# Reading a nanobody interface on a bacterial cupin

The target was a bacterial Cupin 2 conserved barrel domain-containing protein: MQHSKPAPVFTDNRGSITDILAKVPLDAVTIIRSNKGVVRGNHYHKNTVQWIYLQSGRLKSLTQTGDAPVVAGILEPGDLLLTEALEKHAIIALEDSEFFVFTHGPRGGDGYEDDTYPLEIPLEAVEIKLQA

The starting binder was a nanobody (VHH) of 118 residues: QVQLVESGGGLVQPGGSLRLSCVDSRSIFSIYVVNWYRQAPGKERELVAALTRSGKAFYADSVKGRFTISRDNAKNTVYLQMRDLKPEDTAVYYCNLDDSKRDISTPWGQGTQVTVSS

The two are predicted to dock like this:
């Protein structure tokens, strides 16, 4: 995963312009609102690439590639998180949060569900090393 | 509007047992991962047990061997059997169901209080 904060490309006395994404093909832009405590994800995609832009609130991200250690991150407003194809991911709302998901790959209709593969074990359980 | 209802908490002496229950009025438990969380005063909510869709159970080190998570799909009920309870198990306990394919999880309910004191 990649975690960044897009910087303004232009700033003057009128304000600023920030390109969140540039030169990236997109198939969908989705707005999601998660109430505090809500967990989304705990899955991966084979073909779908997603960028998560946090508009308001606060998110915890959990990601894992293969059997590598789970990586935890905190998203603040203005942060951008890339979740790549085959990357396991979960997003936990630490506050009421609103975020945009920019998607390259199957989305809309049945396409997204057909490219969504649930995890056997929630990433939070892996992160805190729950034992069988 | 659907909401999980936790029950079975109470006041118990150290070494005692309680069985917590969680009921979902939507009646489709078999497609969910089931989680039990707890939250003590002034602390963050923590995951203590998870039951996968395939029926594998996982536990935090602090409760492994003492707690058992299970589900009864016929009754649309999930259980957390707690044995050998300790003062540090004192918390409000919450259940949560998660359908990660459809990106759906249940909102938090009121929870059920477990108090372990001598």

Residues are numbered sequentially along each chain, not by an antibody scheme. All structures and effects on binding described here came from computation, not experiment.

The site joined two stretches of the target. One was mostly strand and ran from Lys36 to His43. The other, from Glu113 to Ala132, mixed acidic residues (Glu113, Glu120, Glu124) with nonpolar ones (Pro118, Ile121, Pro122, Leu130). In the starting design, which served as the first lead, the binder's CDR3 loop bridged these stretches, while CDR2 and the framework residues Tyr37 and Leu47 lay against the second.

## Round 1: Lys101Val

Replacing Lys101 in the binder's CDR3 with valine was predicted to weaken binding greatly. The lysine had packed against target Pro118 and hydrogen-bonded to the backbone of Glu113 and Thr116. The variant could not be placed reliably, plausibly because valine's short, branched side chain has neither the reach nor a hydrogen-bond donor.

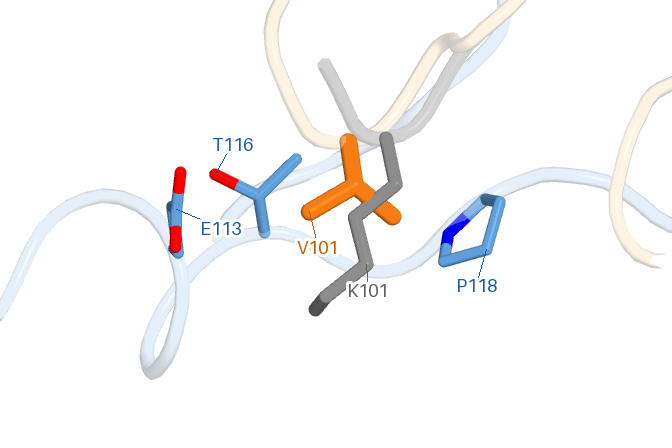
Lys101Val, with the old side chain in gray, the new one in orange, and target Glu113, Thr116 and Pro118 in blue. Dashes in these pictures mark polar contacts in a single prediction; the discussion ignores those that don't recur across predictions.

## Round 2: Thr52Arg

With Thr52Arg in CDR2, predicted binding was sharply reduced. Threonine had rested against target Glu120 and hydrogen-bonded to it. Arginine might seem a natural partner for glutamate, but no dependable bound structure emerged. Its long side chain may not have fitted where the small one sat.

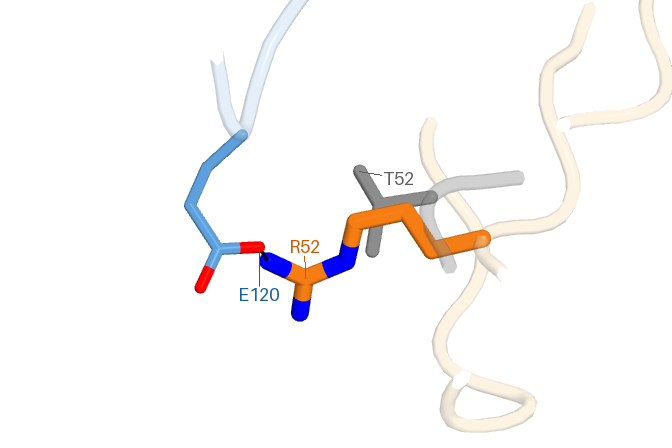
Binder Thr52Arg beside target Glu120.

## Round 3: Tyr59Asn

The CDR2 replacement Tyr59Asn greatly reduced predicted binding. Tyrosine had made a backbone-to-backbone hydrogen bond with target Gln131, which asparagine could in principle also make, yet the variant's position on the target was uncertain. The ring may have helped hold this part of the binder in shape.

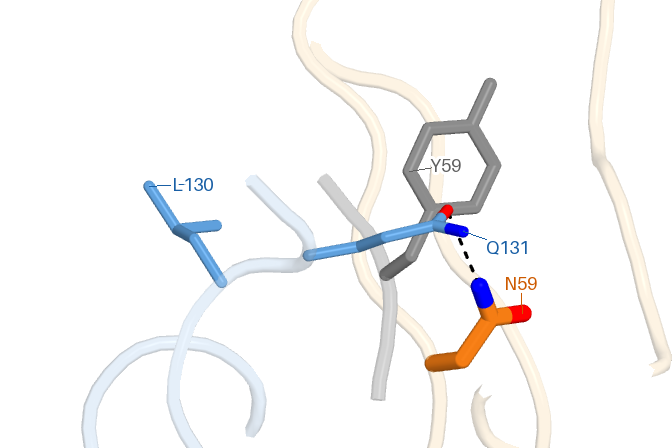
Binder Tyr59Asn with target Leu130 and Gln131.

## Round 4: Ala50Ser

Predicted binding was essentially unchanged by Ala50Ser in CDR2. Alanine had only grazed target Leu130, and serine brushed both Leu130 and Pro122. These nonpolar side chains offer a hydroxyl no partner, so the small addition seemed tolerated but unproductive. It was not kept.

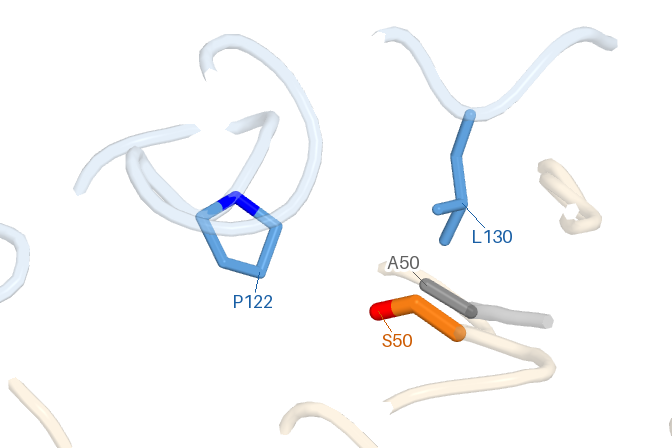
Binder Ala50Ser near target Pro122 and Leu130.

## Round 5: Lys101Phe

Phenylalanine in place of the binder's Lys101 was predicted to weaken binding severely. No trustworthy complex was obtained. A ring might pack against target Pro118, but it cannot reproduce lysine's hydrogen bonds to the backbone of Glu113 and Thr116. Together with the valine result, this suggested that nonpolar surface alone was insufficient here. The starting design remained the current lead.

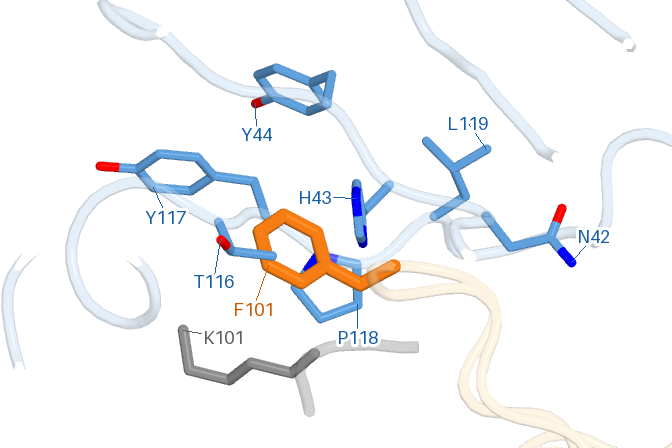
Lys101Phe laid onto the earlier design's pose, with target Asn42, His43, Thr116 and Pro118 among the residues drawn.

## Round 6: Phe58Tyr and Ser100Tyr

Made together, Phe58Tyr in CDR2 and Ser100Tyr in CDR3 were predicted to strengthen binding greatly, and the variant became the current lead. Binder Tyr58 kept phenylalanine's packing against target Ile121, Leu130, Gln131 and Ala132. Binder Tyr100 gave up serine's hydrogen bond to the backbone of target Asn42, but still lay against that residue and kept its own backbone bond to His43. It also reached target Pro118 and Pro122, whose rings are good partners for an aromatic side chain.

Elsewhere, binder Thr52 and Ser54 lost their hydrogen bonds to target Glu120, and binder Val33 no longer packed against target Pro122. The new packing may have outweighed these losses, but this round alone could not divide the credit between the replacements.

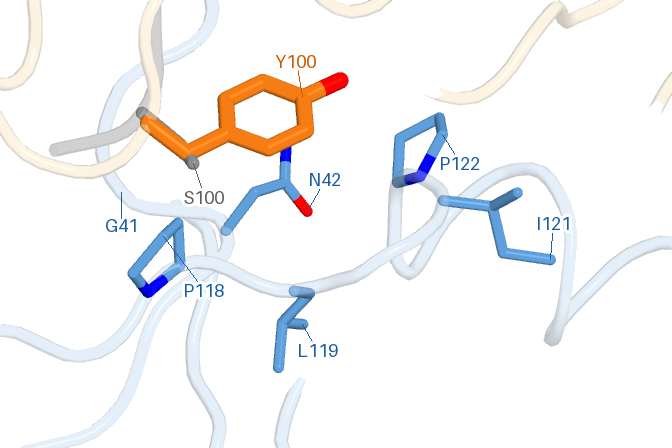
Binder Ser100Tyr among target Gly41, Asn42, Pro118, Leu119, Ile121 and Pro122.

## Round 7: Asp103Thr

Relative to the new lead, Asp103Thr in CDR3 left predicted binding much reduced. Aspartate had lain against target Arg40 and His43 and hydrogen-bonded to the backbone of Gly41. The threonine variant found no well-defined placement. A carboxylate probably suited this spot by accepting the hydrogen bond while putting negative charge near the arginine.

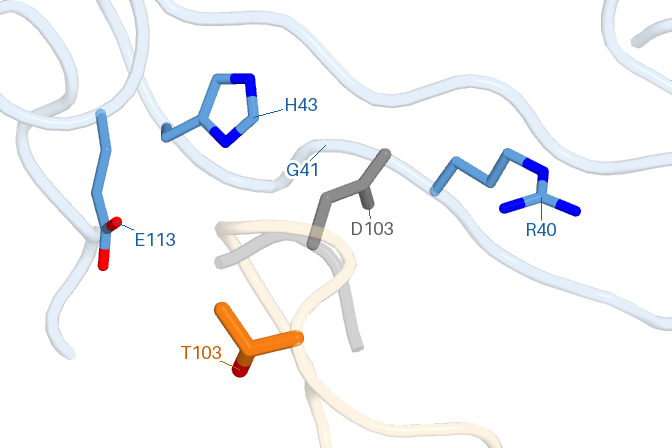
Asp103Thr laid onto the earlier design's pose, with target Arg40, Gly41, His43 and Glu113.

## Round 8: Tyr59Thr

Threonine at binder position 59 was predicted to weaken binding, so tyrosine stayed. The backbone bond with target Gln131 survived, but binder Lys64 lost its hydrogen bond to the backbone of target Ala132. Farther away, binder Asp103 gained a salt bridge with target Arg40 and lost its packing on His43. As with asparagine, removing the ring may have unsettled the surrounding structure, and a new salt bridge did not ensure a net gain.

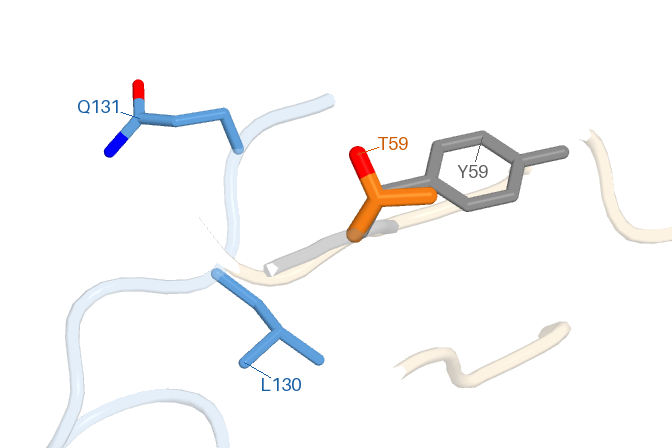
Binder Tyr59Thr alongside target Leu130 and Gln131.

## Round 9: Asn35Asp

A large reduction in predicted binding followed Asn35Asp in CDR1. Asparagine had made only glancing contact with target Pro122, and the variant gave no credible bound arrangement. So light a contact does not explain the result. One possibility is that a negative charge was costly in a sheltered position facing proline.

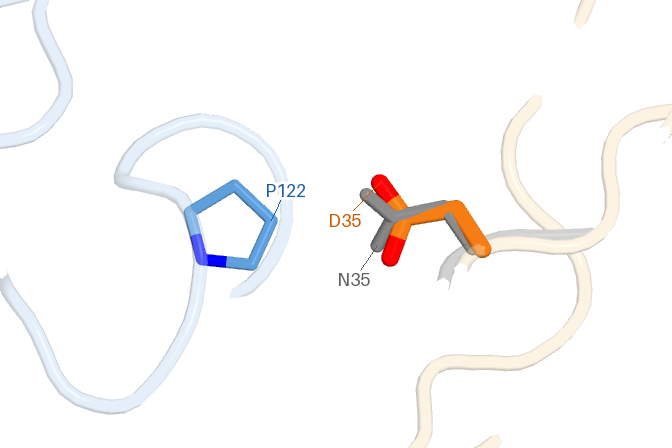
Asn35Asp laid onto the earlier design's pose, near target Pro122.

## Round 10: Val33Ile

Val33Ile, also in CDR1, was predicted to weaken binding substantially. Valine had lightly touched target Leu119, Glu120 and Pro122. Isoleucine brushed only Leu119 and Glu120, while binder Asp103 lost its packing against target His43. The extra carbon may have nudged neighbouring loops, although these modest contact changes hardly account for so large an effect.

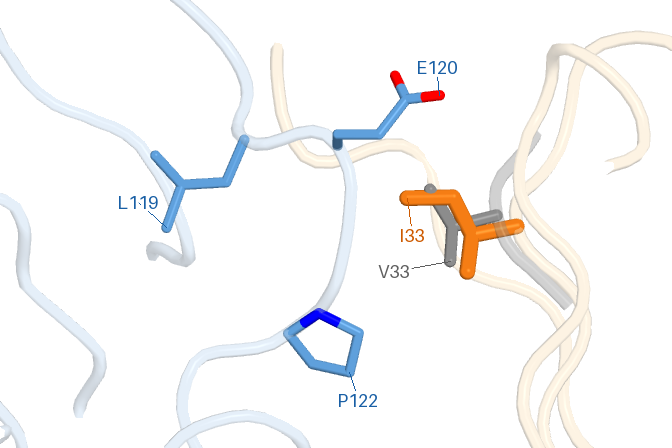
Binder Val33Ile with target Leu119, Glu120 and Pro122.

## Round 11: Tyr59His

Predicted binding was improved by Tyr59His, which joined the current lead. Histidine made the same backbone hydrogen bond with target Gln131, so the contacts did not reveal the source of the gain. Both aromatic residues tried at this binder position fared better than the smaller replacements they were compared with or followed, which hinted that a flat ring supported the local structure.

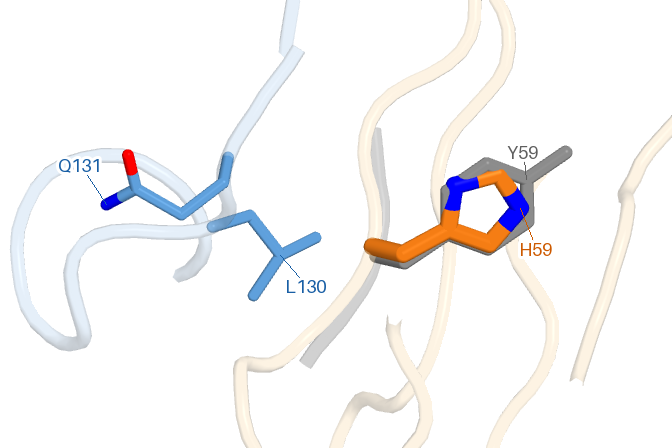
Binder Tyr59His next to target Leu130 and Gln131.

## Round 12: Tyr58Gly and Ser105Leu

Combining Tyr58Gly in CDR2 with Ser105Leu in CDR3 drastically reduced predicted binding. Binder Tyr58 had covered target Ile121, Leu130, Gln131 and Ala132, whereas binder Ser105 by now only skimmed target Val39. The variant could not be positioned with confidence. Losing the whole aromatic side chain was a plausible cause, but the leucine could also have contributed.

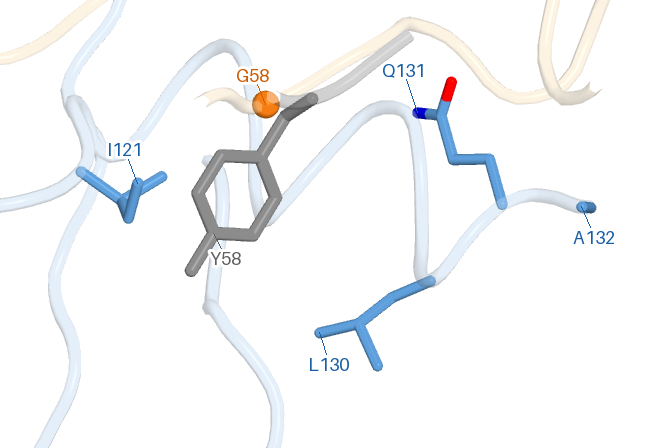
Binder Tyr58Gly with target Ile121, Leu130, Gln131 and Ala132.

## Round 13: Tyr58Phe

Returning binder Tyr58 to phenylalanine was predicted to weaken binding greatly. The ring still met target Ile121, Leu130, Gln131 and Ala132. Across the interface, however, target Glu113 lost its packing with binder Lys101 and its salt bridge with binder Arg102.

This reversal isolated one replacement from round 6 and showed that the hydroxyl mattered to the prediction in the current lead. It may have influenced how the whole nanobody sat, although no local contact explained how.

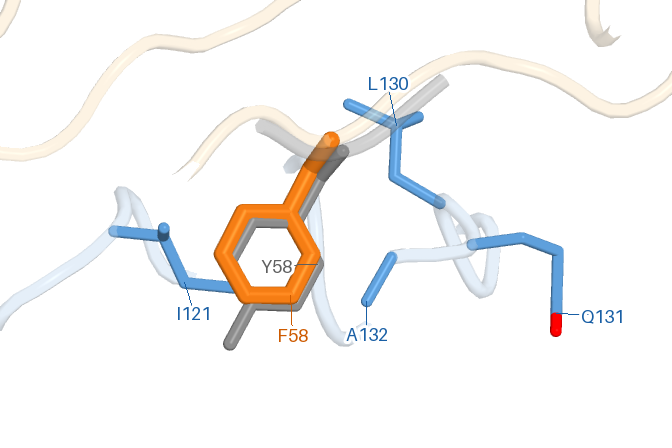
Binder Tyr58Phe facing target Ile121, Leu130, Gln131 and Ala132.

## Round 14: Ser105Asn

When Ser105 in CDR3 became asparagine, predicted binding was strongly reduced. The serine had hydrogen-bonded to the backbone of target Val39 in the starting design, but made only faint contact in the current lead. No reliable complex emerged with asparagine. Space may have been limited here, a reading also compatible with the leucine variant in round 12.

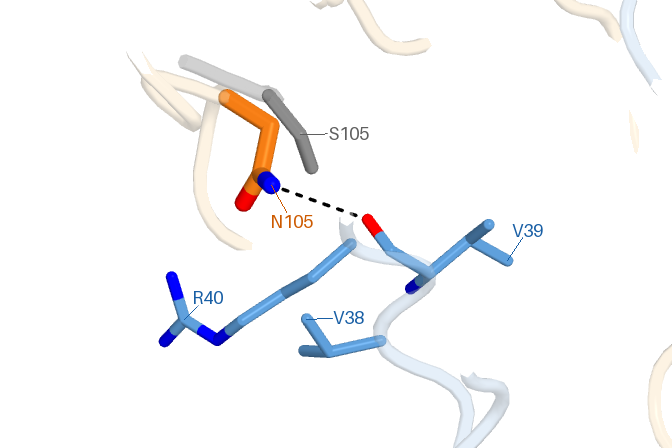
Binder Ser105Asn beside target Val38, Val39 and Arg40.

## Round 15: Asp98Ala

The CDR3 replacement Asp98Ala was predicted to strengthen binding and was carried forward. Aspartate had originally hydrogen-bonded to target Asn42, but it had no persistent target partner in the current lead, and neither did alanine. Elsewhere, binder Tyr37 gained packing against target Glu124. An unpaired charge is costly to withdraw from water, so removing one near the interface may have helped.

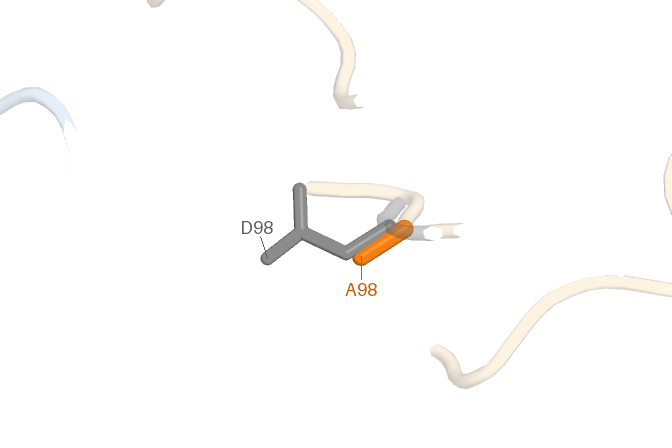
Binder Asp98Ala, with no target residue close enough to be drawn.

## Round 16: Val34Leu

Val34Leu in CDR1 left predicted binding about the same. Neither side chain touched the target consistently, probably because this position pointed into the nanobody's core. Binder Arg53 gained packing against target Pro118 without evident benefit, and the current lead kept valine.

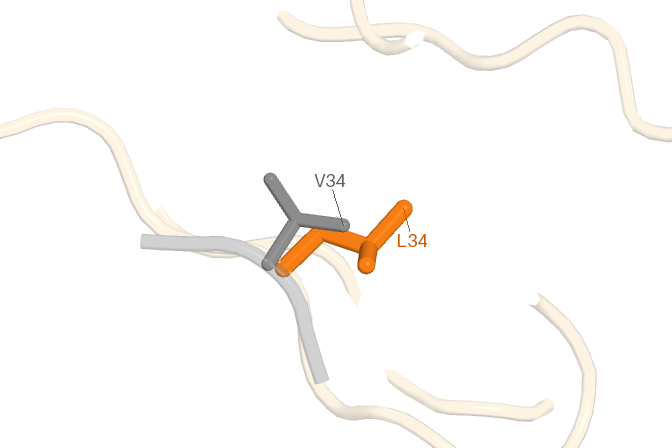
Binder Val34Leu, with no target residue near enough to appear.

## Round 17: Thr52Ile

Isoleucine in place of Thr52 in CDR2 was predicted to weaken binding by a wide margin. Threonine had packed against target Glu120, and isoleucine reached Ile121 as well, but binder Arg102 lost its packing on target Glu113. Threonine's hydrogen bond had already disappeared in round 6, so its loss was not the explanation. Taken with the arginine result, this suggested a preference for a small polar residue beside the glutamate.

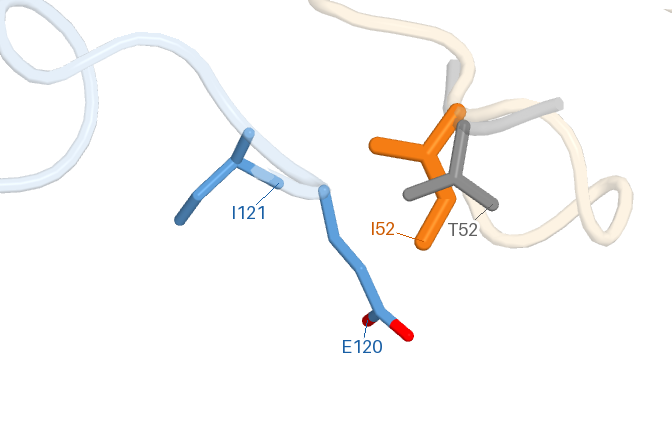
Binder Thr52Ile with target Glu120 and Ile121.

## The final design

The best design overall was the lead from round 15, carrying Phe58Tyr, Tyr59His, Asp98Ala and Ser100Tyr. Its predicted binding was greatly improved over the start, and its interface was modelled with confidence.

Its sequence was: QVQLVESGGGLVQPGGSLRLSCVDSRSIFSIYVVNWYRQAPGKERELVAALTRSGKAYHADSVKGRFTISRDNAKNTVYLQMRDLKPEDTAVYYCNLADYKRDISTPWGQGTQVTVSS

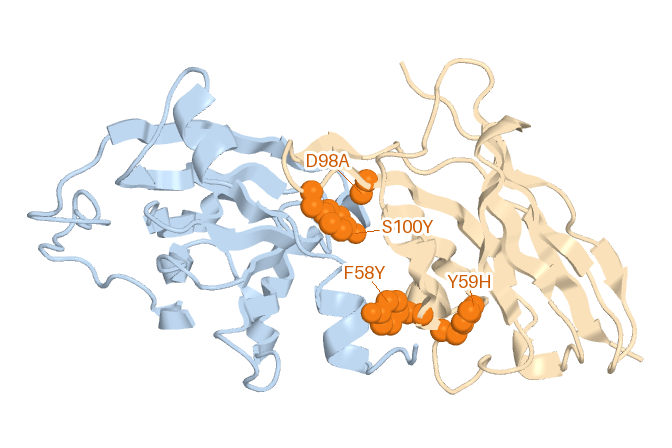
The whole final complex, with the target in pale blue, the binder in pale orange, and side chains that differ from the start as orange spheres.

## What this target wants from a binder

The predictions favored tyrosine at binder position 58, against target Ile121 and Leu130 through Ala132. They also favored a design with Tyr100 across target Asn42, Pro118 and Pro122, although that replacement was never tested alone. Histidine did best at binder position 59, whose backbone paired with target Gln131.

Charged CDR3 residues were favored where they had partners: Lys101 at the backbone of target Glu113 and Thr116, and Asp103 beside target Arg40 and Gly41. At binder position 98, which lacked a steady partner, alanine was preferred. The binder's Arg102, Tyr37, Leu47, Lys64 and Trp108 also carried the modelled interface, but were never varied.

The predictions argued against nonpolar replacements for binder Lys101, a negative charge at position 35, loss of the ring at 59, and extra bulk at 33, 52 or 105. Several of these positions made only light contact with the target, yet were far from free to change.